Student: The target is a type II toxin-antitoxin system RelE/ParE family toxin from Trichonephila, possibly a single domain of it: MNQERLFYRVTQEKSVVKSLKKVPKMYSPAIQELMCHLEVDPLNASQKSLSGVHNGYIKRIGDWRIIYIVDPKNRTVNLVKMEQRKNVYK

The starting binder is a 90-residue minibinder: SIEEVEQQKEDLRELMERNIENYLQILLDFFREFRARLPPPGGPPPDPEERREIREFIRNALRSFRRPQRIYGRAMRQLEERLRELRRQQ

Predicted structure:
């Protein structure tokens, strides 16, 4: 890979840090894989874009949705929100 | 520059080592949680569904480890080729 911008800095909003503590350990491998992918090639880490948000993406892991925004210019990824779907009607 | 590429290689090596450490920690955390769910010694064995969950976790963990390692390895080879080219130009 001949790239000047090889690695991304991945940051997490405080709510995401808190939500990650609630996730059952069986999903830890998928979460780790996502984190690793985001550091090297975040534009290809998910096939699902967040509607209306430039470079916004959604990754589903189990019943959780992880929403993140990629900034290729500054080589950063910010995990903005993490939701569990079972609260759909609240 | 040669120094920039050498720094990128070192950064990438650190990511590869961290992925191994994170993978090991994920395994340890899972088995600690699983052991906490086991009945006391002499109790009934885990049912078939629990055994299936363990097998699926292990399979997913191996997949989740292998994919980032392939991505990191490809990036390392590209950096090494770039470094060889830069050194030939001296």
């Amino acid at each position: 890979m001949n790239q000047e911008r090889l690695f991304y800095r991945v940051t997490q909003e405080k709510s995401v840090v808190k939500s990650l503590k609630k996730v059952p350990k069986m999903y830890s491998p998928a979460i780790q894989e996502l984190m690793c992918h985001l550091e090297v090639d975040p534009l290809n880490a998910s096939q699902k874009s967040l509607s209306g948000v430039h470079n916004g993406y959604i990754k589903r892991i189990g019943d959780w949705r992880i929403i993140y925004i990629v900034d290729p210019k500054n080589r950063t990824v910010n995990l903005v929100k993490m939701e569990q779907r079972k609260n759909v009607y609240k | 520059s040669i120094e920039e590429v050498e720094q990128q290689k070192e950064d990438l090596r650190e990511l590869m080592e961290r992925n191994i450490e994170n993978y090991l920690q994920i395994l340890l955390d899972f088995f600690r949680e699983f052991r906490a769910r086991l009945p006391p010694p002499g109790g009934p064995p885990p049912d078939p569904e629990e055994r299936r969950e363990i097998r699926e976790f292990i399979r997913n963990a191996l997949r989740s480890f292998r994919r980032p390692q392939r991505i990191y390895g490809r990036a390392m080879r590209q950096l090494e080729e770039r470094l060889r080219e830069l050194r030939r130009q001296q």

Where do they meet?

Tutor: The binder's two helices lie across a helical stretch of the target, from K25 to V40, and reach its loop residues L6 and F7. All structures and outcomes here are model predictions, not experimental measurements. Each trial makes substitutions in the baseline, the best binder so far.

Student: What happens with R18M and A61E?

Tutor: The pair ranks far lower, with no reliable binding pose. In helix 1, methionine cannot keep R18's salt bridge to target E39. In helix 2, a larger, charged side chain replaces the alanine against target P29. Either could be responsible.

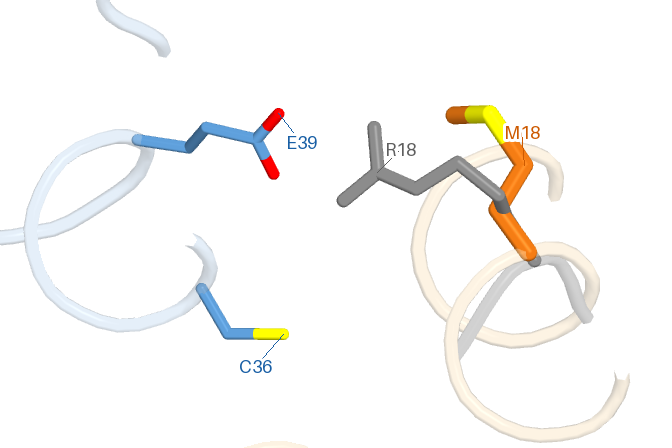
R18M near target C36 and E39, with the variant laid onto the earlier pose, the old side chain gray, the new one orange and target residues blue. The close-ups each come from a single predicted structure, whose polar contacts are dashed; a bond that most other predictions lack is treated as absent in the text.

Student: And R67M, in helix 2?

Tutor: It ranks about level. Arginine only grazes target E33, whereas methionine rests against it. New contacts also appear elsewhere, including a hydrogen bond from binder N19 to target Q32, yet bring no predicted advantage. R67 stays.

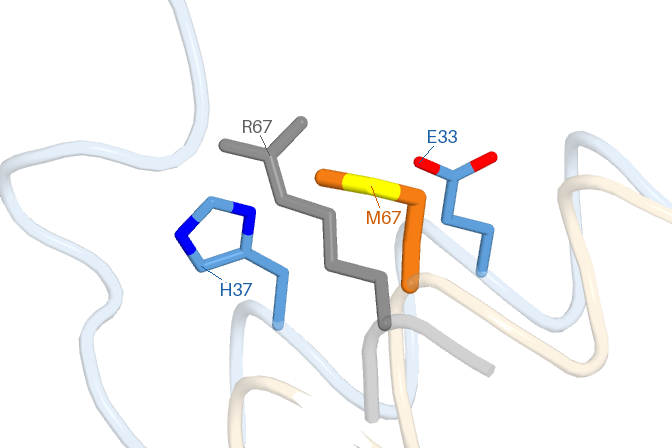
R67M beside target E33 and H37.

Student: What about Q78H, further along that helix?

Tutor: The ranking is essentially unchanged. Neither side chain keeps in contact with the target, so Q78 remains.

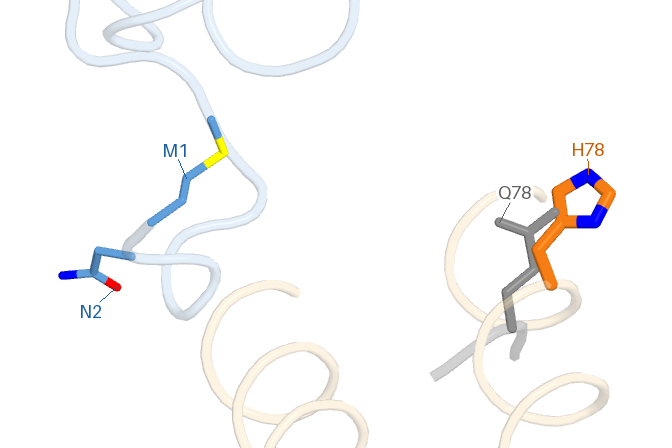
Q78H with target M1 and N2.

Student: How does I71L fare?

Tutor: It comes out ahead in the prediction and becomes the baseline. Isoleucine lies against target V40, while leucine meets target H37. Leucine is equally hydrophobic but branches further from the backbone, which may suit both the helix and the reach to that ring.

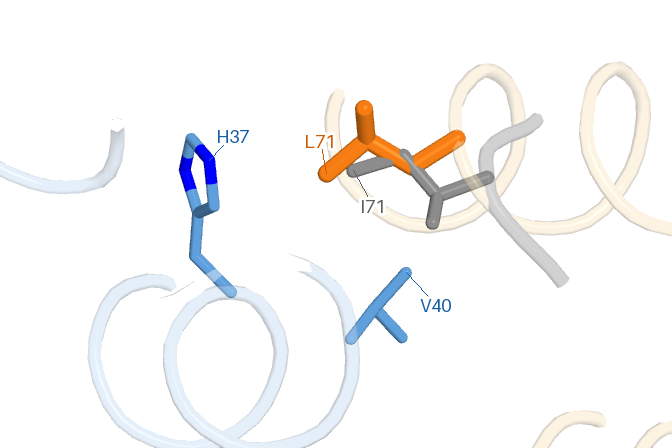
I71L beside target H37 and V40.

Student: Suppose I26F and A61T come with the reversal L71I?

Tutor: That ranks far lower, and the model cannot place the binder with confidence. Binder I26 nestles against target S28, P29 and Q32, and A61 also meets P29. Since isoleucine at 71 allows a pose in the starting design, I suspect crowding around the proline by phenylalanine or threonine.

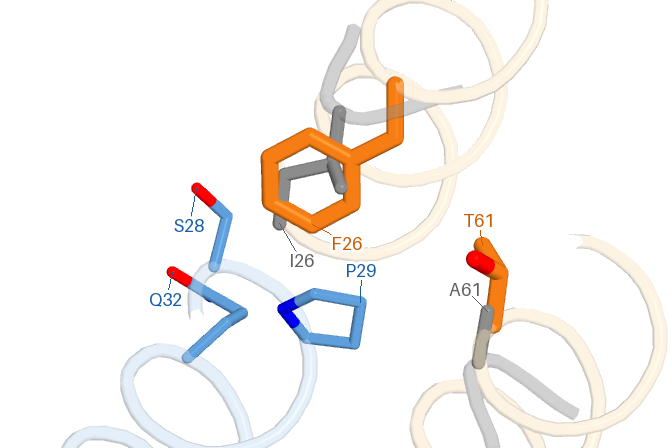
I26F and A61T with target S28, P29 and Q32.

Student: What do N19I and L71N do?

Tutor: They come out far behind in the prediction, leaving the pose uncertain. Binder N19, against target C36, loses its polar amide, while the leucine against target H37 turns polar. Their effects cannot be separated.

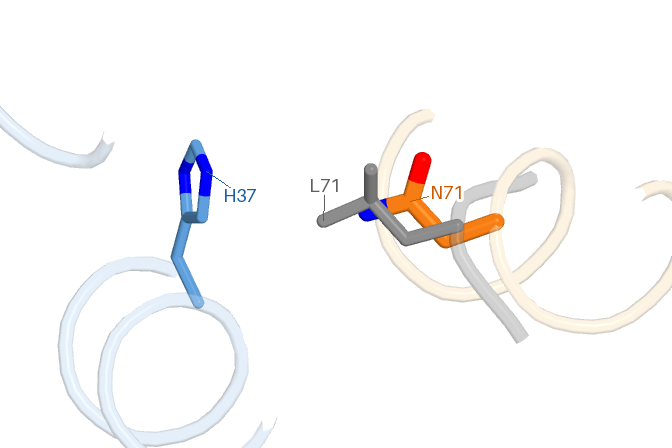
L71N beside target H37.

Student: How about L12F, E33I and L79M?

Tutor: This variant ranks far lower and has no dependable pose. In the baseline, binder L12 meets target F7, binder E33 meets target K25, and binder L79 meets target L6. An oversized ring or the lost negative charge near the lysine might contribute.

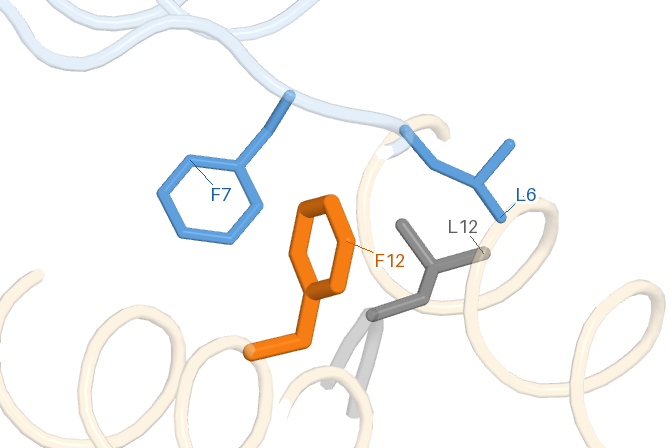
L12F near target L6 and F7.

Student: And L12K with L71Y?

Tutor: Far behind in the prediction, with no trustworthy placement. Lysine brings charge to the hydrophobic contact with target F7, and tyrosine brings bulk to the one with target H37. Either may fit poorly where leucine sits.

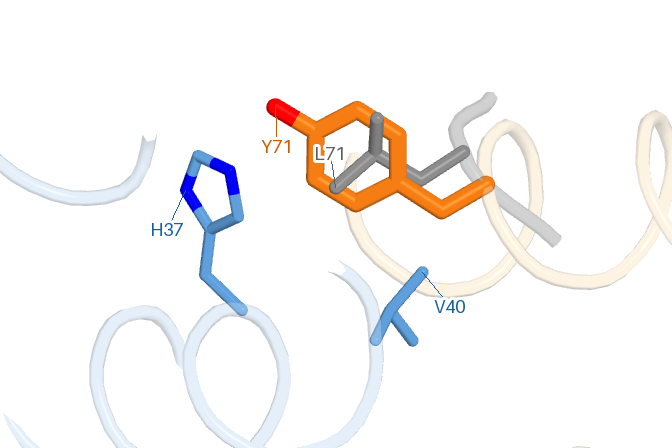
L71Y near target H37 and V40.

Student: What comes of L15I and R32A, both in helix 1?

Tutor: They rank far higher, and both enter the baseline. Isoleucine leans on target F7 just as leucine does, and binder position 32 has no lasting target contact either way. The contacts do not explain the gain or show which substitution provides it.

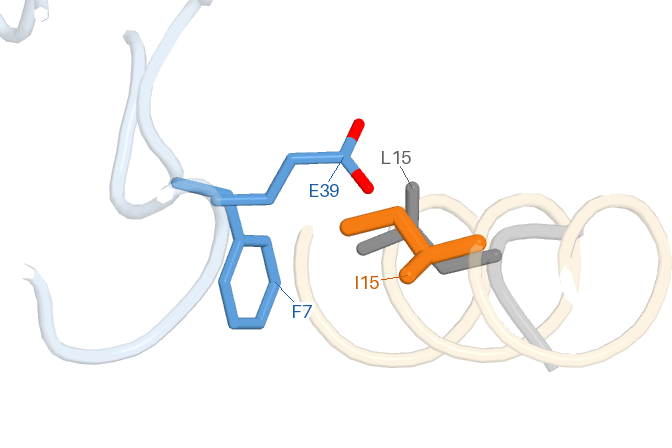
L15I beside target F7 and E39.

Student: Where do N19R, E53W and F57L land?

Tutor: Far lower in the ranking. Arginine keeps target C36, hydrogen-bonds to target Q32 through backbone instead, and adds a salt bridge to target E39. Tryptophan loses E53's faint contact with target M26. Leucine keeps M26 but gives up F57's contact with target P29. Binder I26 also loses target Q32. Perhaps the lost packing outweighs the new salt bridge.

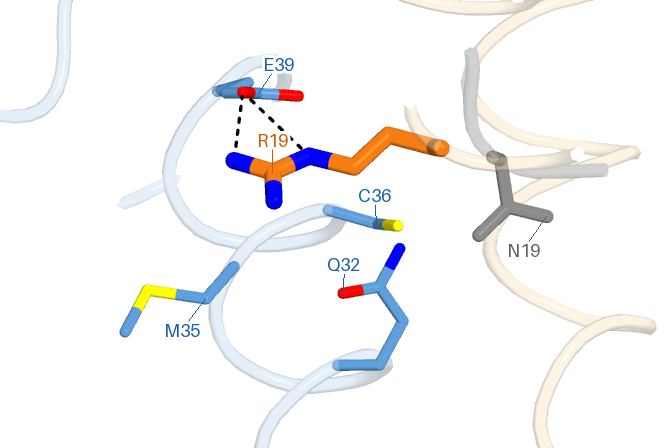
N19R with target Q32, M35, C36 and E39.

Student: What about I15K, E17R and D29N?

Tutor: The set comes out far behind in the prediction. Lysine still touches target F7 and pairs with target E39, but charge beside that ring may be costly. Binder position 17 stays clear of the target, asparagine loses D29's glancing contact with target K25, and binder N19 leaves target C36.

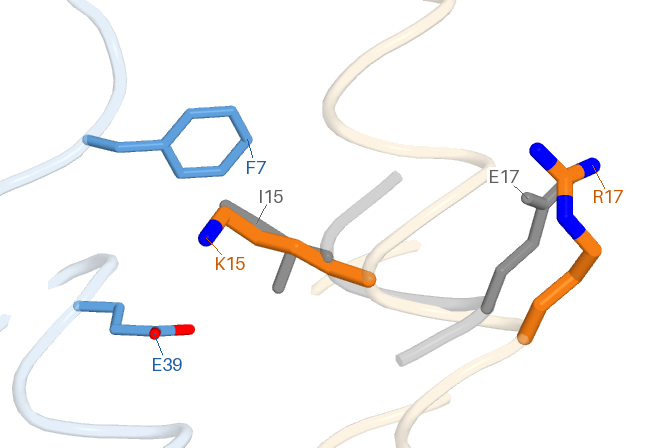
I15K and E17R with target F7 and E39.

Student: How do E4Q, E33D and P68V do?

Tutor: They rank higher, and all are carried forward. Binder Q4 settles against target E4, which the glutamate only brushes, possibly because like charges repel. Binder D33, being shorter, only skims target K25. Valine keeps proline's contacts with target E33 and C36 and restores a backbone NH, which may steady helix 2. Elsewhere, binder S64 gains a hydrogen bond to target P29's backbone. No single substitution can claim the credit.

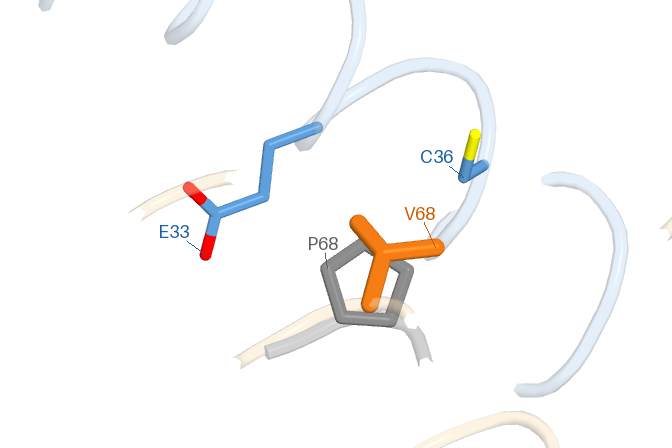
P68V beside target E33 and C36.

Student: And Q8L, A61G and L79A?

Tutor: These come out behind in the prediction. Leucine reaches target F7 but loses Q8's contact with target L6 and its hydrogen bond to target E4's backbone. Glycine hardly reaches target P29, and alanine at 79 lets go of L6. Thinner packing is a plausible cause.

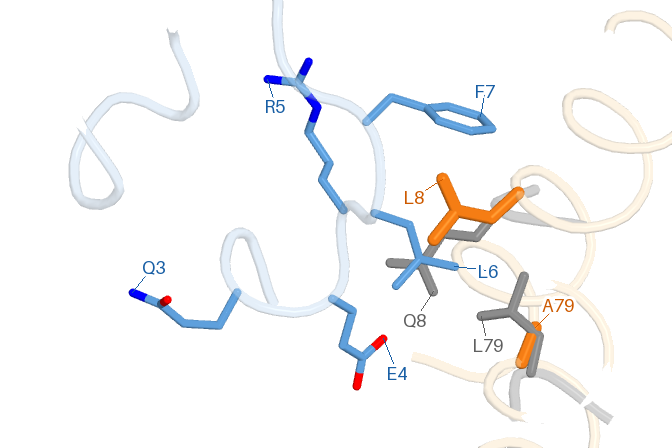
Q8L and L79A with target Q3, E4, R5, L6 and F7.

Student: What do Y23F and F34L change?

Tutor: Little, as the variant ranks about the same and is not kept. Phenylalanine covers target P29 and Q32 as tyrosine does, suggesting the hydroxyl is dispensable. Binder position 34 makes no sustained target contact with either residue.

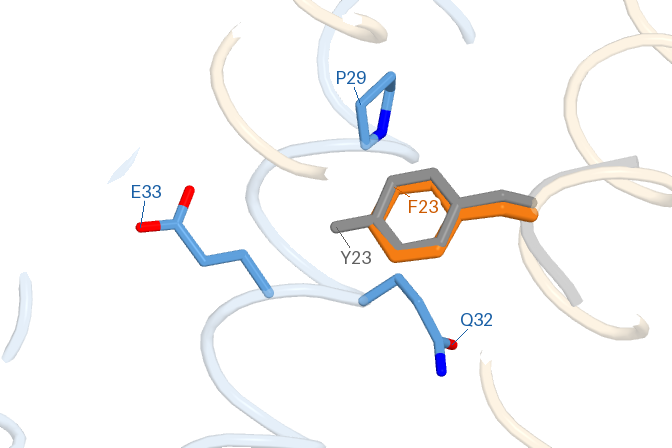
Y23F near target P29, Q32 and E33.

Student: What of Q8M, D11Y and Y72F?

Tutor: They come out roughly even in the prediction, so the baseline stands. Methionine trades target E4 and L6 for Q3 and F7. Tyrosine at 11 keeps target F7 and adds a hydrogen bond to target E39. Phenylalanine at 72 retains target C36 and V40. Gains and losses may cancel.

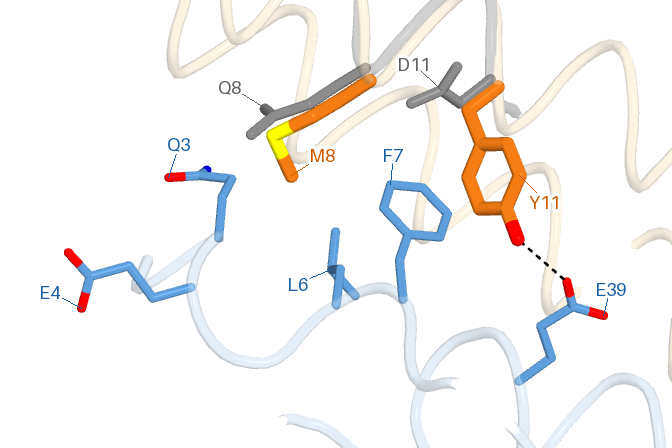
Q8M and D11Y with target Q3, E4, L6, F7 and E39.

Student: Does Q7E matter?

Tutor: It ranks neither clearly higher nor lower. Binder position 7 stays off the target with or without the charge, and glutamine remains.

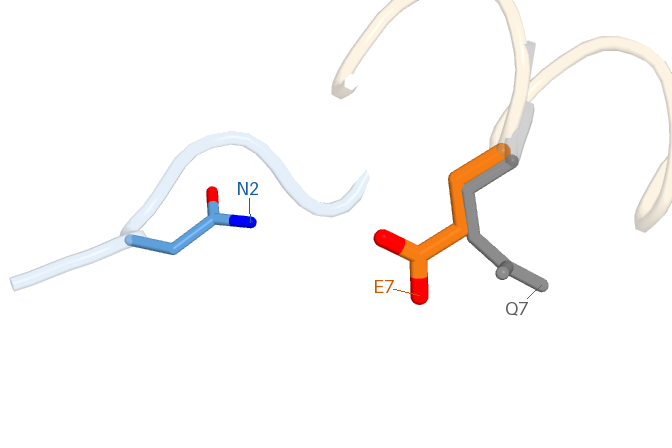
Q7E with target N2.

Student: What happens with R18K, I26T and F30N?

Tutor: Together they rank lower. Lysine keeps the charge but loses the salt bridge to target E39, perhaps through shorter reach. Threonine keeps target P29 and hydrogen-bonds to target Q32, but loses target S28. Asparagine meets target K25 more fully than F30 does. Meanwhile, binder N19 and S64 lose their hydrogen bonds to target Q32 and P29, respectively. Any of these losses could count.

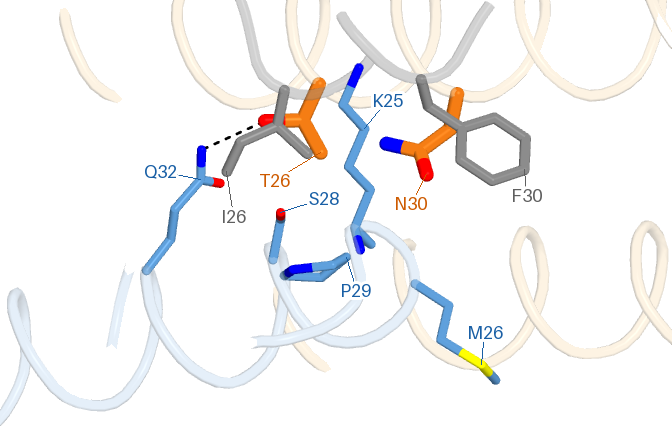
I26T and F30N with target K25, M26, S28, P29 and Q32.

Student: Which design is best overall?

Tutor: The one carrying E4Q, L15I, R32A, E33D, P68V and I71L. It ranks far higher than the start, with a confidently predicted interface: SIEQVEQQKEDLREIMERNIENYLQILLDFFADFRARLPPPGGPPPDPEERREIREFIRNALRSFRRVQRLYGRAMRQLEERLRELRRQQ

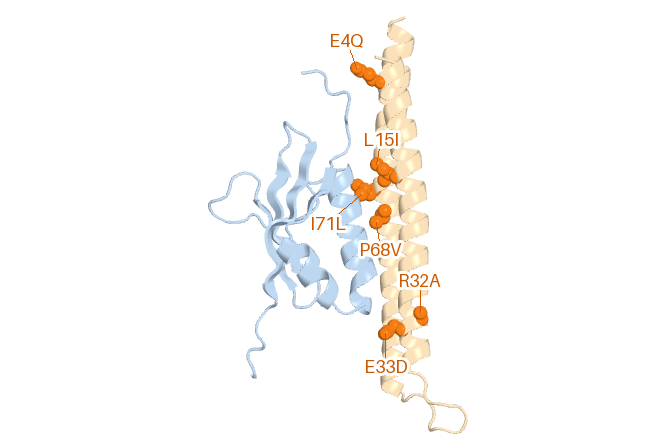
The final complex, with the target pale blue, the binder pale orange and side chains that differ from the start as orange spheres.

Student: So what does this target want from a binder?

Tutor: The predictions favor hydrophobic side chains of the right size. Binder L12, I15 and L79 cover target F7 and L6. Around target P29 sit binder I26, a small A61, and aromatic rings at 23 and 57. Binder V68, L71 and a ring at 72 cover target C36, H37 and V40. Leucine at 71 is the only gain traced to a single substitution.

Polar contacts complete the favored interface: binder R18 with target E39, N19 with target Q32, S64 with target P29 and E33, and a neutral Q4 beside target E4.

The predictions discourage charge at binder positions 12 and 15, enlarging 12, 26 or 71, shrinking 57 or 79, and replacing R18 or A61, though these warnings all come from combined substitutions. A new salt bridge or hydrogen bond is no guarantee of better predicted binding, especially when existing packing is lost.